# A nanobody against an Alteromonadales alpha/beta fold hydrolase

The binder covers a patch of strand, loop and helix near the N-terminus of its target, an alpha/beta fold hydrolase from Alteromonadales. It is a 119-residue nanobody, and residues are numbered sequentially along each chain, not by an antibody scheme.

Target sequence: MSALGFKTPKLILLPGLDGTGKLFEPLVQHLPAHIDYEIYPLNQFSDAKQVDVANEIAERLGNQEVILFAESYSGRIAYALAQNSNLKIKHIIFAASFLQRPSPLSRYAYLTPLTLIKKNIIPVKLLNWALFGNQDHDSILTTLFMSTLKGVSNTTLRQRLKNIAQLNGPKQVISVPCTYIQATNDKLVPQHAIYLFQSLCKQLNIEKIEGGHFIAQSSPRKVAEIINKQIA

Starting nanobody: QVKLQESGGGLVQPGESLTLSCAVSVRIDDTSGNGWYRQAPGKQREMVASIDSDGNTDYLDSVKGRFTVSRDNTKNTVKLQMNSLKPEDTAIYYCNAGIKTPTRSSVYWGQGTQVTVSS

Structure prediction before any mutation:
């Protein structure tokens, strides 16, 4: 630590499939006031593959010391950033994330009738179960999710689903220290998705939190505590 | 660029009081919150007191009832009143200020001021 002692790494928040960063709102409400953070909405970058988005993000990061928080879809973006030796990445936190197609069904997820989903046809209880593992008693998070999803074009969402469908497991190690937050009731990303992280990360800390796929939204205090441990 | 400068530190006897002051280069009303942190030799930095834009305060358990954080909007300062000082309060004290936008929170720190409570 320098004599200033308090120039901590900047926390970069990389959103999931929606790409907007609006779903980070519950998390940032629980981050300690001393944490310097920035949300990188994906609509500021190309909708190409995650490696291309990572190259654009690398330019924006420059020589800043950062900690990456990569939710779900952005795990492969963070992986690509970790391979760039010019970046000063001190730690990567993966939340309910994957480095390859998470299931055989994800191969076909781009066929999902997005227009019908956006019309609120799915019962709230089913959405709560699928997205949050029944952790959204007042449907506040489900409402946030639906309003966020409606704000993203079907073309963009479908392209990102196609990008997921095409993900093959990478083979290069991740030398940056990592933390994986595993949501124990995740209905979208299977529990075995962590195995590839275990094989590729030289240093991996595993944090299990009870909840569904959107663990940073349903358990924001616990996720904020995990983040704070890595920044301090 | 927000600049912060602490003052008011010094050497005191146990049971005495000090008031730390932090001059902030922007209007206090434009900050999202302010805090006081301390770091003793060989120890981790810890939050001592914080005050948000609504005036809500929070304190480290060991200083509750003894320390009071406040903001003076007219002088653009943040103050820490420290009463009943103990030797374990000896540390370098740092102030900070936060600036938030919808997608960003930036935190700025001062250089620190030494507080020494004789044993």
């Amino acid at each position: 630590m320098s004599a200033l002692g308090f120039k901590t790494p900047k926390l970069i928040l990389l959103p999931g499939l929606d790409g907007t960063g609006k779903l980070f709102e519950p998390l940032v409400q629980h981050l300690p006031a001393h944490i310097d953070y920035e949300i990188y909405p994906l609509n500021q970058f190309s909708d190409a593959k995650q490696v291309d988005v990572a190259n654009e993000i690398a330019e924006r990061l420059g020589n800043q010391e950062v900690i990456l928080f990569a939710e779900s879809y952005s795990g492969r973006i963070a992986y690509a950033l970790a391979q760039n030796s010019n970046l000063k990445i001190k730690h990567i936190i993966f939340a309910a994330s994957f480095l390859q197609r998470p299931s055989p069904l994800s191969r076909y997820a781009y066929l999902t009738p997005l227009t019908l989903i956006k019309k609120n046809i799915i019962p709230v209880k089913l959405l709560n179960w699928a997205l949050f593992g029944n952790q959204d008693h007042d449907s506040i998070l489900t409402t946030l999710f639906m309003s966020t999803l409606k704000g993203v074009s079907n073309t963009t969402l479908r392209q990102r689903l196609k990008n997921i469908a095409q993900l093959n497991g990478p083979k290069q190690v991740i030398s940056v220290p990592c933390t994986y937050i595993q949501a124990t009731n995740d209905k979208l990303v299977p529990q075995h998705a962590i195995y590839l992280f275990q094989s590729l990360c030289k240093q991996l800390n595993i944090e299990k939190i009870e909840g569904g796929h959107f663990i940073a939204q349903s358990s924001p205090r616990k996720v904020a505590e995990i983040i704070n441990k890595q920044i301090a | 660029q927000v600049k912060l400068q602490e003052s008011g530190g010094g050497l005191v006897q146990p049971g005495e009081s000090l008031t730390l002051s932090c001059a902030v280069s922007v209007r206090i009303d434009d900050t999202s919150g302010n805090g006081w942190y301390r770091q003793a030799p060989g120890k981790q930095r810890e939050m001592v007191a914080s005050i948000d834009s609504d005036g809500n305060t929070d304190y480290l358990d060991s200083v509750k009832g003894r320390f009071t954080v406040s903001r003076d909007n007219t002088k653009n300062t943040v103050k820490l009143q420290m009463n009943s000082l103990k030797p374990e309060d000896t540390a370098i004290y740092y102030c900070n200020a936060g600036i938030k936008t919808p997608t960003r929170s930036s935190v700025y720190w001062g250089q620190g001021t030494q507080v020494t409570v004789s044993s």

All structures here are computed, and each change's effect is inferred from how the modelled interface is rated, not from measurement. Every step modifies the working design, the best so far, and is compared with it.

## CDR3 along the target's strand

What does T103→P do in CDR3, where the threonine shares a backbone hydrogen bond with target I39? It is predicted to diminish binding sharply and is dropped. No reliable pose emerges, probably because proline lacks an amide hydrogen and restricts the backbone, hindering strand pairing.

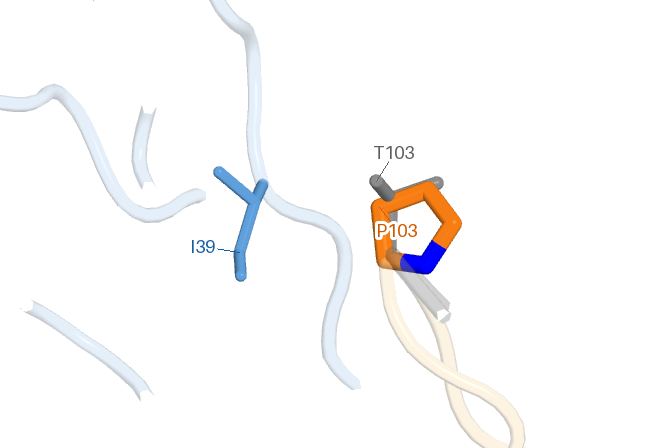
Binder T103→P near target I39, with the old side chain gray, the new one orange and target residues blue. The close-ups each come from a single predicted structure, whose polar contacts are dashed; the description keeps to bonds found in a majority of the models.

How does S105→V fare, given that the serine rests against target Y37 and pairs with its backbone? The predicted effect is strongly negative, so serine stays. The model cannot place this variant confidently; valine's branch, close to the backbone, may crowd the site.

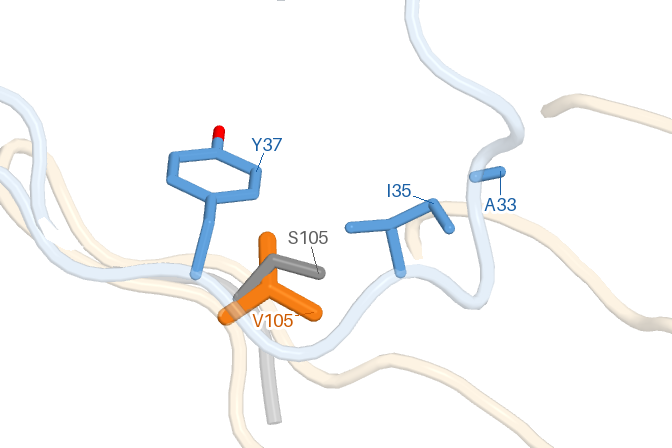
Binder S105→V near target A33, I35 and Y37.

Binder V107 packs against target H34, so what follows from V107→Y? The change is predicted to destabilize the complex greatly and is discarded. With no dependable pose to inspect, one can only suspect that the ring is too large.

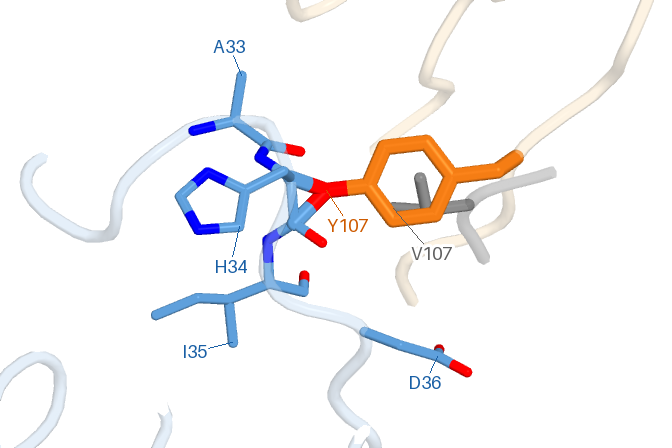
Binder V107→Y near target A33, H34, I35 and D36.

What about V107→K, at the same contact with H34? A large loss of binding is predicted, and valine remains. The pose is again uncertain. A long, charged chain may suit this spot less well than a compact, nonpolar one.

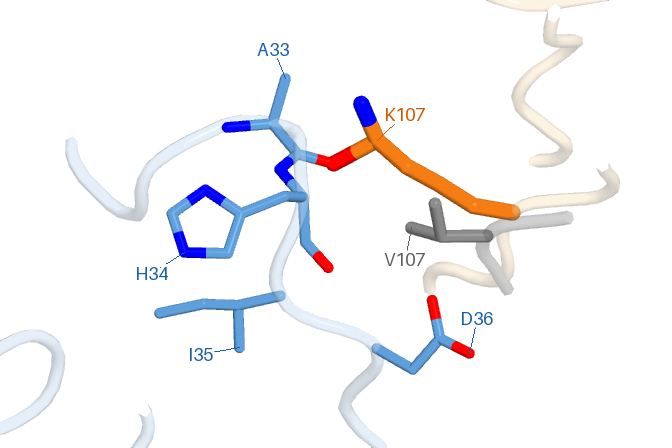
Binder V107→K near target A33, H34, I35 and D36.

How does S105→F affect the serine's site on target Y37? It is predicted to boost binding and joins the working design. Phenylalanine keeps both the backbone bond and the packing on Y37, and also reaches target A33. Unlike valine, it branches farther from the backbone, which may let it cover more surface without crowding.

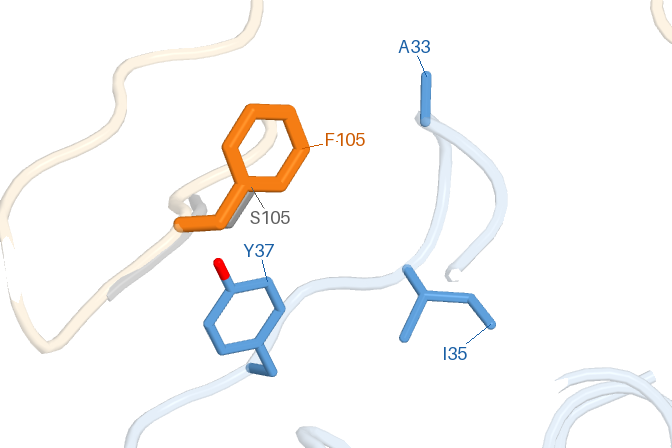
Binder S105→F near target A33, I35 and Y37.

## CDR3 around its tip

Binder K100 only grazes target E25 and Y37; what happens with K100→F? The predicted effect is large and negative, so lysine stays. No trustworthy pose results. Losing a positive charge near acidic E25 could matter more than the faint contact suggests.

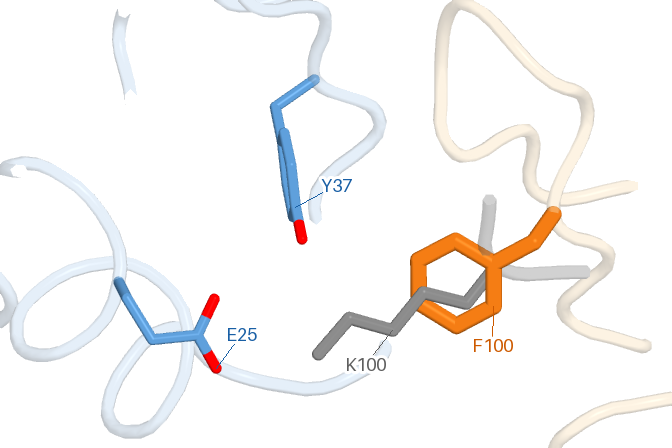
Binder K100→F, overlaid on the earlier design's pose, near target E25 and Y37.

What comes of T103→Y, at the backbone bond to target I39? This change is predicted to stabilize the complex and is carried forward. Tyrosine preserves the bond and lays its ring against target I39 and P41, nonpolar contacts that probably explain the gain.

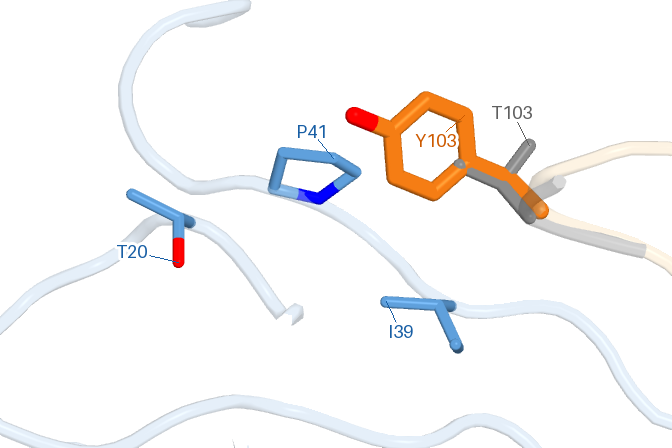
Binder T103→Y near target T20, I39 and P41.

Binder I99 has no lasting contact with the target; does I99→F alter anything? Predicted binding is essentially unchanged, and isoleucine is retained. Phenylalanine finds no steady partner either.

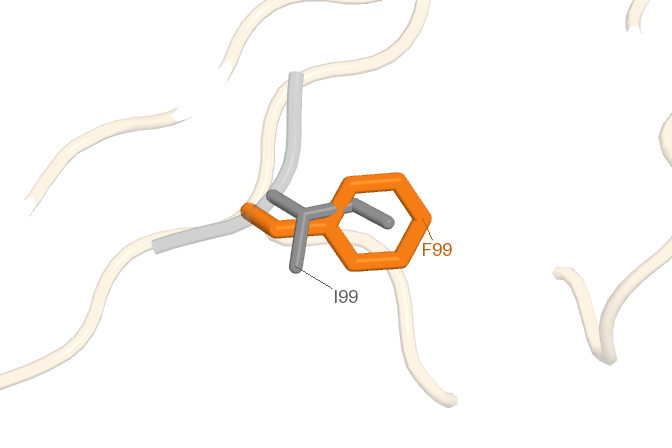
Binder I99→F, with no target residue close enough to draw.

What happens when N96→K, Y103→V and R104→Y come together? Beforehand, N96 brushes target A33 and H34, and Y103 lies on I39 and P41. R104 forms salt bridges with target D36 and E38, although the like charge of K10 is close.

The trio is predicted to diminish binding severely and is rejected. It yields no reliable pose. Losing the ring and the salt bridges are both plausible causes, but no single change can be blamed.

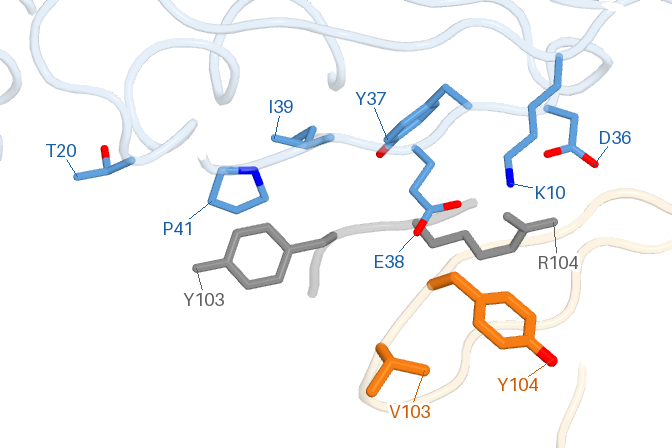
Binder R104→Y and Y103→V, overlaid on the earlier design's pose, near target K10, D36, E38, I39 and P41.

## CDR1 and CDR3 at the target's loop

How do G33→I, F105→R and S106→N act together? Binder G33, in CDR1, has no steady contact; F105 packs on target A33 and Y37; and S106 skims target D36.

The predicted effect is strongly positive, and all three enter the working design. I33 packs on target A33. R105 keeps the packing and backbone bond with target Y37 while hydrogen bonding to the backbone of L31, P32 and I35. N106 still only skims D36. Elsewhere, the binder's own Y37, a framework residue, gains hydrogen bonds to the side chain and backbone of target H34, and binder N96 bonds to the backbone of target A33.

Arginine can donate hydrogen bonds to several carbonyls at once, so it may help seat this loop, though the credit belongs to the group.

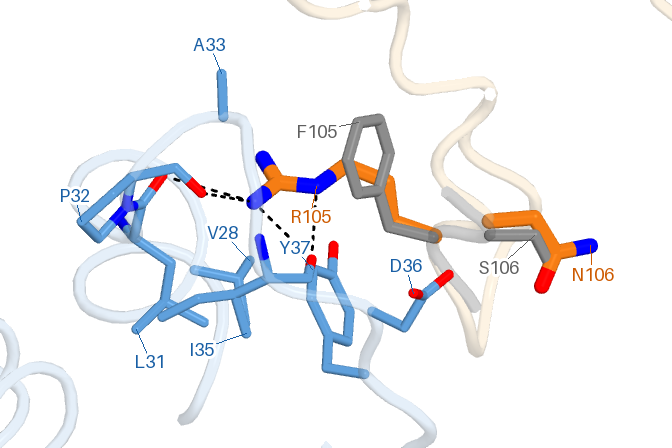
Binder F105→R and S106→N near target L31, P32, I35, D36 and Y37.

How does V107→K fare now that the valine packs on both target H34 and D36, with a backbone hydrogen bond to D36? Once more it is predicted to destabilize the complex greatly, and valine stays. The model finds no convincing pose, suggesting that a nearby acid does not make up for lysine's poor fit.

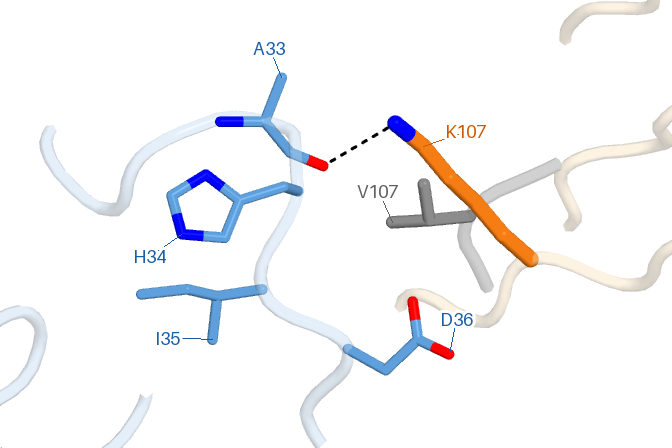
Binder V107→K near target A33, H34, I35 and D36.

What do K100→R, Y103→T and V107→A do jointly? At this point K100 forms a salt bridge with target E25, Y103 covers I39 and P41, and V107 lies on H34 and D36.

The set is predicted to diminish binding and is left behind. R100 keeps the salt bridge and adds a hydrogen bond to target Y37. T103 and A107 retain their backbone bonds but stop packing on I39 and D36, respectively. Reduced packing may outweigh the new bond, consistent with tyrosine's earlier advantage over threonine.

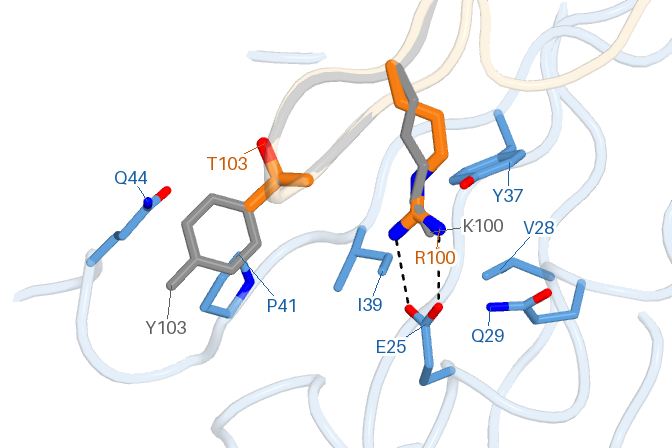
Binder Y103→T and K100→R near target E25, Y37, I39 and P41.

What is the result of D29→T, I33→T and G98→A, when of these binder residues only I33 has a steady contact, with target A33? The predicted effect is negative, so none is kept. T29 stays out of contact, while T33 and A98 merely graze A33. Binder R105 picks up packing on A33, but the hydrogen bonds from binder Y37 and N96 to the loop disappear. Those bonds arrived with I33 and leave with it, hinting that it helps position the loop, although other changes accompany it both times.

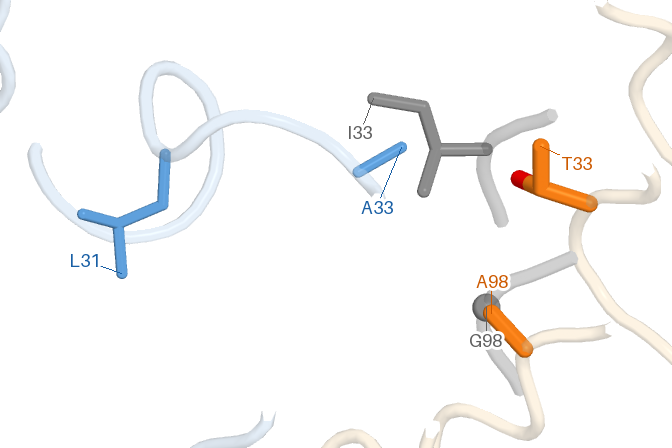
Binder I33→T and G98→A near target L31 and A33.

Binder N96 packs on target A33 and hydrogen bonds to its backbone; what does N96→Y do? It is predicted to destabilize the complex substantially, and asparagine stays. Tyrosine still packs on A33, as R105 now does too, but the hydrogen bond is gone and binder V107 no longer packs on target D36. The ring probably cannot replace a small, well-placed amide.

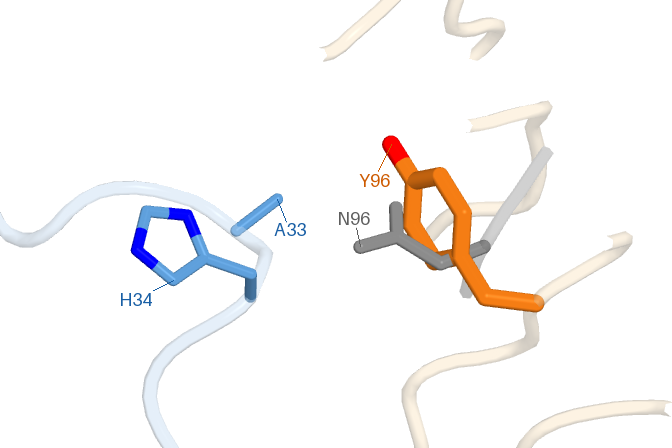
Binder N96→Y near target A33 and H34.

## The whole interface

The best design carries G33→I, T103→Y, S105→R and S106→N. Its interface is modelled with confidence, and it is predicted to bind far better than the starting nanobody.

Best design: QVKLQESGGGLVQPGESLTLSCAVSVRIDDTSINGWYRQAPGKQREMVASIDSDGNTDYLDSVKGRFTVSRDNTKNTVKLQMNSLKPEDTAIYYCNAGIKTPYRRNVYWGQGTQVTVSS

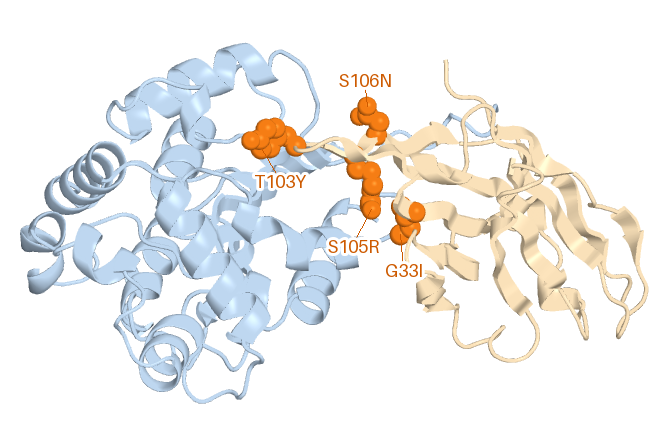
The whole complex, with the target pale blue, the binder pale orange and side chains that differ from the start as orange spheres.

The predictions favor a CDR3 that pairs its backbone with target Y37 and I39, with an aromatic ring at binder position 103 covering I39 and P41. They also favor positive side chains at 100 and 104, facing target E25 and E38, though 104 is never varied alone.

At the target's L31 to D36 loop, the preferred combination is arginine at binder 105 and asparagine at 96 for hydrogen bonds, with isoleucine at 33 and valine at 107 for packing. Binder framework residues Y37 and W109 flank target H34, while R45, Y94 and W109 cover the target's N-terminal segment.

The modelled results argue against proline at 103, valine at 105, tyrosine or lysine at 107, phenylalanine at 100 and tyrosine at 96.